Substitutions in a nanobody modelled against a bacterial endonuclease

An arginine on one strand of the target, a bacterial endonuclease, was the most distinctive residue of the site, with acidic and aliphatic side chains of the starting nanobody gathered around it. All structures and binding changes described here were computed by a model, and none was measured.

The target sequence was: MKHWFVYMVRCADRSLYTGIATDVDRRVEEHNSTGNLGAKYTRARQPVNLVYSETAESRSEASKREYKIKKMTKLAKEKLITST

The starting nanobody sequence was: QVQLVESGGGLVQAGGSLRLSCGASGTFIRIYYTGWYRQASGKQRELVASIEGDGITDYADSVKGRFTISRDNAKNTVYLQMNSLKPEDTAVYYCKALIYSSGRTEHYWGQGTQVTVSS

Backbone model:
Amino acid sequence: MKHWFVYMVRCADRSLYTGIATDVDRRVEEHNSTGNLGAKYTRARQPVNLVYSETAESRSEASKREYKIKKMTKLAKEKLITST
Amino acid sequence: QVQLVESGGGLVQAGGSLRLSCGASGTFIRIYYTGWYRQASGKQRELVASIEGDGITDYADSVKGRFTISRDNAKNTVYLQMNSLKPEDTAVYYCKALIYSSGRTEHYWGQGTQVTVSS
């Protein structure tokens, strides 16, 4: 059974990007790779660094949580990073 | 299995210095964001200092100018240099890190190290 994670990376311009993955370390490498393996947002703002990760029970739950985090203010996201 | 182990705590006079270390042991591949936290008796745990993967640091206002967080990637160790210590810095100090091991990226906490600053 694959475990799903919801994660945040810090981009070079100091913005935060939220995503989901089953292997967060590999996904971060993809964001930092040359070519099209990462996302459009992070590709324009390399390098990115992992600052947050949490587990989710399923892909569906990870997607719901990802959406919720994306709607948070920057301050709320920063508090989530430091509080957990 | 991965463990974070803090060391370097102890009893010190006000105005003195201590250096805390947070070392990772066990089987792991990478350590990301690391933070130092402290919990004084009867208080909530608070973030003291953090270091991100690109080396950028941040500090609580109460310790700015006195504490310095640093990282030695070769030793997988994060340090907290604490100068000009005050009795108010007395607390159990914990490190927390995001660690990649065996396909999982999760937060790990150390067991804590006591710092006691006497007046």

Residues were numbered sequentially along each chain, without an antibody numbering scheme. The arginine, R14, faced the binder's CDR2. Elsewhere, CDR1 reached the target's D25, L50 and V51, and CDR3 lay along the strand bearing S53. Each round tested one substitution against the working design, the best obtained up to that point.

The first round changed Y to W at position 32, in CDR1, and by the model's reckoning the variant was a far weaker binder than the starting design. The tyrosine had hydrogen-bonded to the target's D25 and packed against L50. Tryptophan gave no reliable pose, so its contacts were unknown, although its larger ring may have been difficult to accommodate.

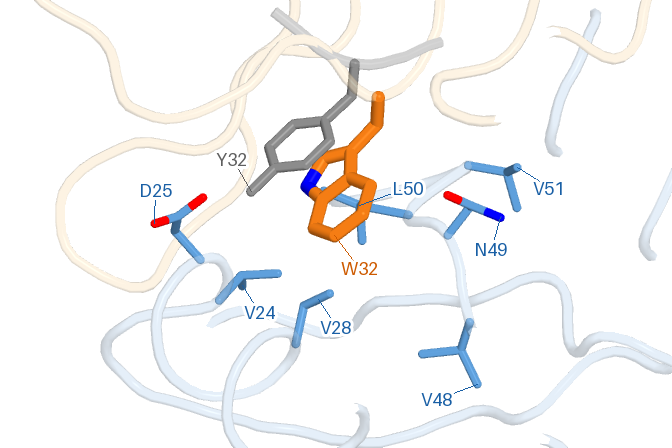
Y to W at binder position 32, overlaid on the earlier pose near target D25, L50 and V51, with the old side chain gray, the new one orange and target residues blue. Only one of the repeated predictions is pictured each time, with dashes for its possible hydrogen bonds; the text goes by what most predictions agree on, which may be fewer bonds.

Substituting I to F at position 56, in CDR2, seemed to disfavor complex formation strongly. The isoleucine had rested against the target's R14, but with phenylalanine the model could not place the binder with confidence. A rigid ring was possibly too bulky beside the arginine.

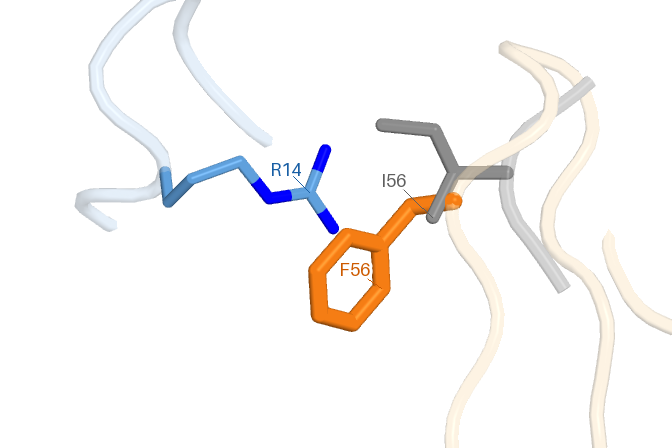
I to F at binder position 56, beside target R14.

The model suggested that I to V at position 56 left affinity higher than before, and this variant became the working design. Valine still packed against the target's R14, while the binder's R30 lost its salt bridge to E29. These contacts did not explain the gain, but the two rounds together implied a preference for a small side chain here.

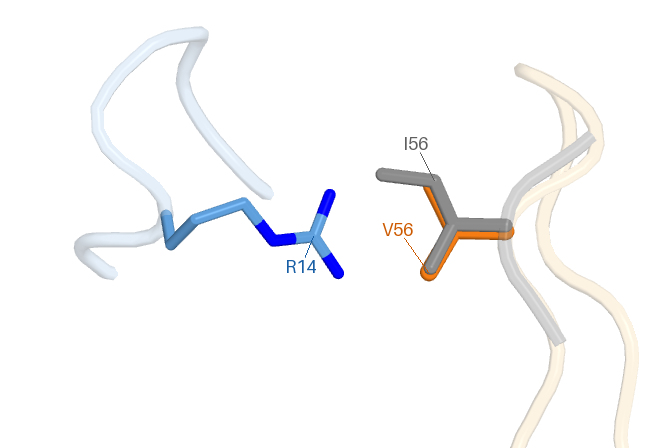
I to V at binder position 56, beside target R14.

With E to Q at position 52, also in CDR2, the predicted binding was much weaker than that of the working design. Glutamate had formed salt bridges with the target's R10 and R14. Glutamine kept the packing on V51 but offered the arginines only hydrogen bonds, and the binder's D54 lost contact with N49. Since the two side chains are similar in size, the missing charge was the likely cause.

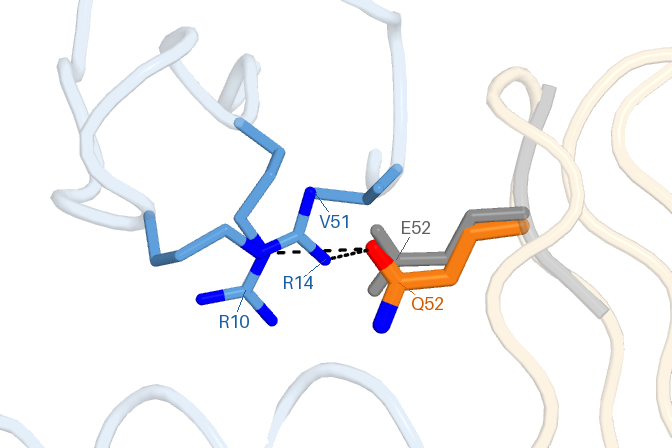
E to Q at binder position 52, with target R10, R14 and V51.

Relative to the working design, Y to L at position 32 appeared to favor complex formation, and it was carried forward. Leucine gave up the hydrogen bond to the target's D25 and packed against both L50 and V51. The pose shifted, so that the binder's Y33 moved from V51 to T82, K96 bonded to the T82 backbone, Y37 lost its hold on T82, and E52 approached the like-charged E78. A compact hydrophobic side chain probably suited this nonpolar patch, although the rearrangement may also have contributed.

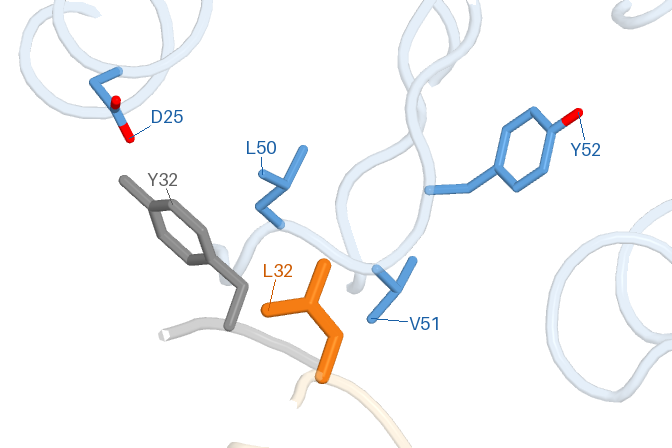
Y to L at binder position 32, with target D25, L50, V51 and Y52.

According to the model, Y to I at position 33, in CDR1, lowered affinity. The tyrosine had packed against the target's helical residues I81 and T82, whereas isoleucine touched V51 instead. The binder's L98 also lost I81, and K96 its bond to the S83 backbone. Reach to the helix seemed to matter more than the accompanying relief of E52 from the target's E78.

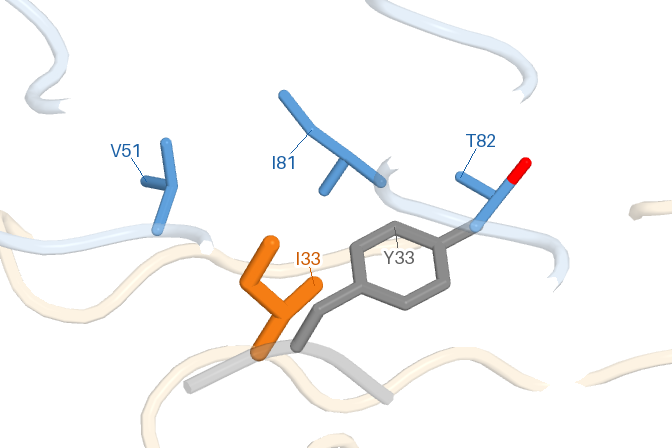
Y to I at binder position 33, with target V51, I81 and T82.

The variant with T to Y at position 105, in CDR3, was computed to be a far weaker binder than the working design. Threonine had packed on the target's Y52 and hydrogen-bonded to the S53 backbone, partly through its own main chain. In a shifted pose, tyrosine lay against V24, D25 and L50 and bonded to D25. These new contacts apparently could not replace the pairing with the strand.

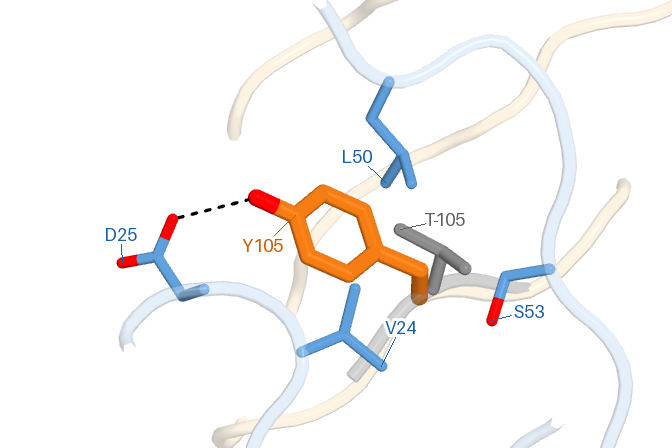
T to Y at binder position 105, with the old binder overlaid on the new pose near target V24, D25, L50 and S53.

Changing T to S at position 105 was predicted to favor the complex, and the substitution entered the working design. Serine preserved the hydrogen bonds to the target's S53 backbone but no longer packed on Y52, and the binder's Y100 gained contact with S53. Removing the methyl group while keeping the hydroxyl may have let the loop settle more comfortably against the strand.

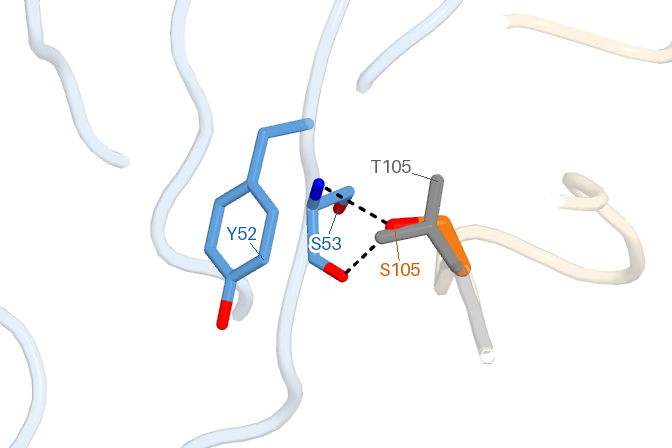
T to S at binder position 105, with target Y52 and S53.

The model indicated that L to F at position 98, in CDR3, left affinity far lower than before. Both side chains packed against the target's Y52 and I81. Elsewhere, the binder's R104 lost contact with F5, and K96 gained a hydrogen bond to S83. These modest changes did not account for so large a loss, though the ring may have fitted poorly between strand and helix.

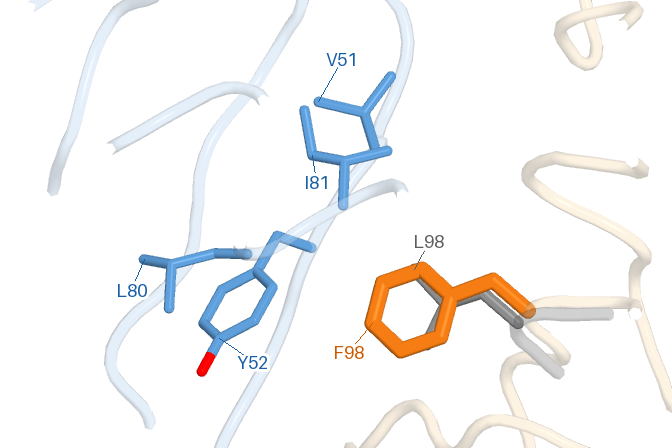
L to F at binder position 98, with target V51, Y52, L80 and I81.

By the model's estimate, G to F at position 103, in CDR3, gave about as good a binder as the working design, which was retained. Phenylalanine kept glycine's main-chain hydrogen bond to the target's S53 and added packing against F5, D23, V24 and D25, while the binder's Y100 lost contact with S53. There appeared to be room for a ring, but little net reward for it.

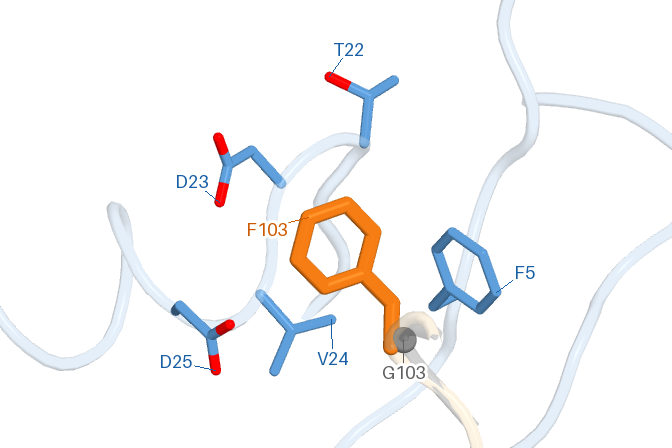
G to F at binder position 103, with target F5, D23, V24 and D25.

At the next CDR3 residue, R to H at position 104 seemed to leave complex formation essentially unaffected and was not adopted. Arginine had packed against the target's F5 and T55, and histidine packed against F5 and E54. The arginine had formed no salt bridge, which may explain why its charge was dispensable.

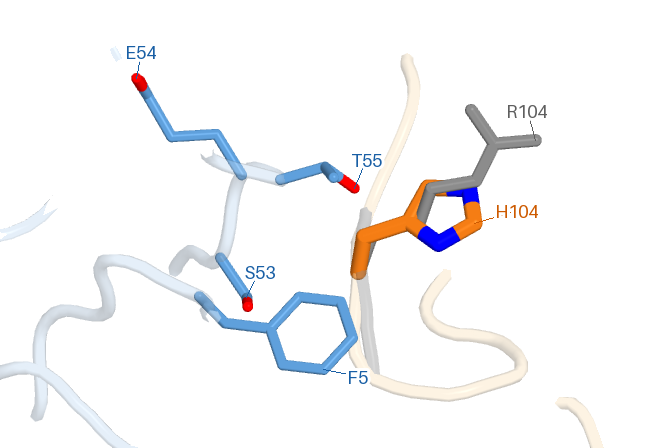
R to H at binder position 104, with target F5, E54 and T55.

With G to Y at position 103, the modelled affinity stayed about where it was, and glycine was kept. Tyrosine reproduced the contacts of phenylalanine, again at the expense of the binder's Y100 contact with S53, and added a hydrogen bond to the target's D23. That bond may have gained little because both partners could otherwise bond to water.

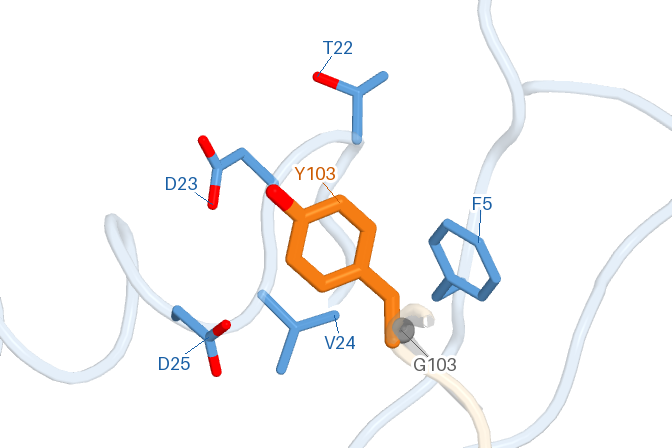
G to Y at binder position 103, with target F5, D23, V24 and D25.

Substituting D to S at position 54, in CDR2, produced a weaker binder in the model. Aspartate had formed a salt bridge with the target's R14, whereas serine merely packed against N49. As at position 52, the result pointed to the value of negative charge facing the arginines.

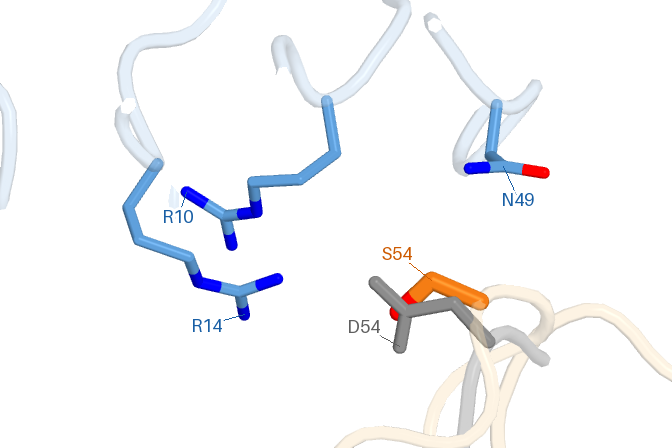
D to S at binder position 54, with target R10, R14 and N49.

Relative to the working design, G to D at position 103 was predicted to disfavor the complex. Aspartate retained the main-chain bond to the target's S53, packed on F5 and V24, and bonded to the V24 backbone, but it placed a carboxylate near D23 and D25. Because larger, uncharged rings had been tolerated, repulsion was a more plausible explanation than size.

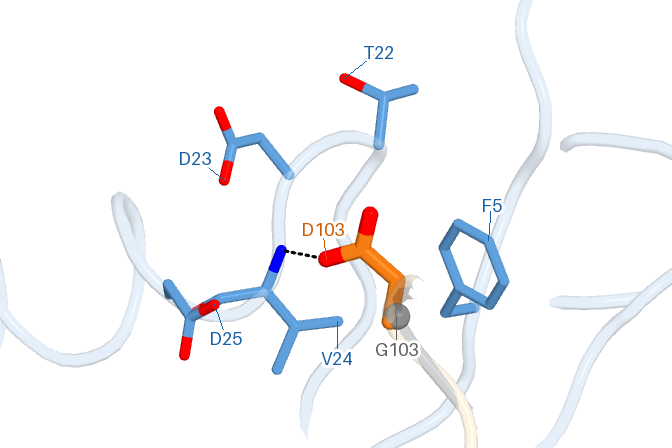
G to D at binder position 103, with target F5, D23, V24 and D25.

The model suggested that S to R at position 102, in CDR3, left affinity roughly unchanged, so the working design stood. Either side chain only grazed the target's F5, and the binder's H107 lost its packing on T82. The position probably lay too far toward the rim for its side chain to matter much.

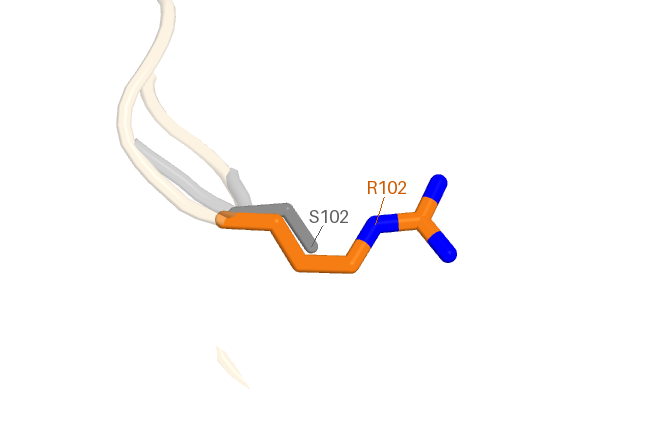
S to R at binder position 102, with no target residue near enough to be drawn.

By the model's reckoning, L to I at position 32 gave a weaker binder than the working design. Isoleucine packed against the target's L50 and V51 just as leucine had, and the binder's D54 gained contact with N49, so the contacts offered no explanation. Branching closer to the backbone may have made for a poorer fit, implying that shape mattered here as well as hydrophobicity.

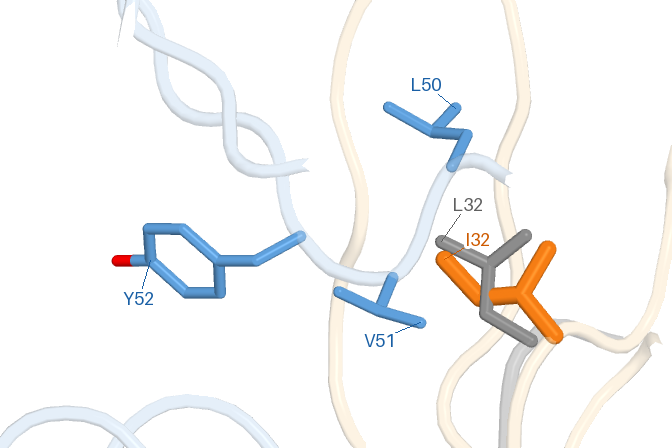
L to I at binder position 32, with target L50, V51 and Y52.

The best design overall combined I to V at position 56, Y to L at position 32 and T to S at position 105. Its interface was modelled with confidence, and it was predicted to bind far better than the starting nanobody.

Its sequence was: QVQLVESGGGLVQAGGSLRLSCGASGTFIRILYTGWYRQASGKQRELVASIEGDGVTDYADSVKGRFTISRDNAKNTVYLQMNSLKPEDTAVYYCKALIYSSGRSEHYWGQGTQVTVSS

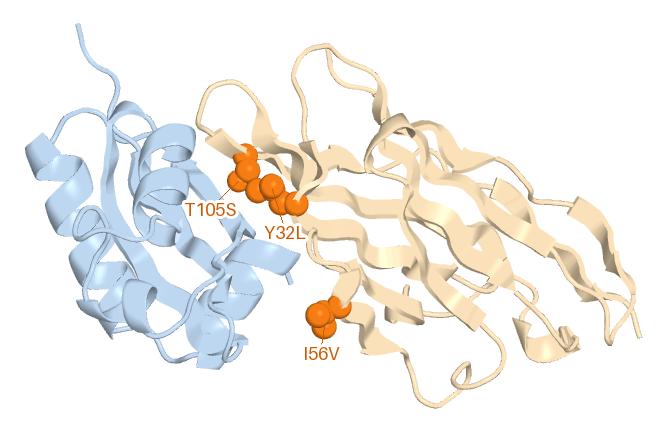
The final complex, with the target pale blue, the binder pale orange and the side chains that differ from the start shown as orange spheres.

Taken together, the predictions favored a binder that met the target's R10 and R14 with acidic side chains at positions 52 and 54, and with a small valine beside them at 56. They favored leucine at binder position 32 against the target's L50 and V51, tyrosine at 33 reaching I81 and T82, and leucine at 98 against Y52 and I81. At binder position 105 they preferred serine, which maintained the pairing with the target's S53 backbone. Positions 102 to 104 were more permissive, although no substitution tried there improved predicted binding. The changes to avoid, on this computed evidence, were larger aromatic side chains at binder positions 32, 56, 98 and 105, isoleucine at 32 or 33, loss of either CDR2 acid, and a negative charge at 103 beside the target's D23 and D25.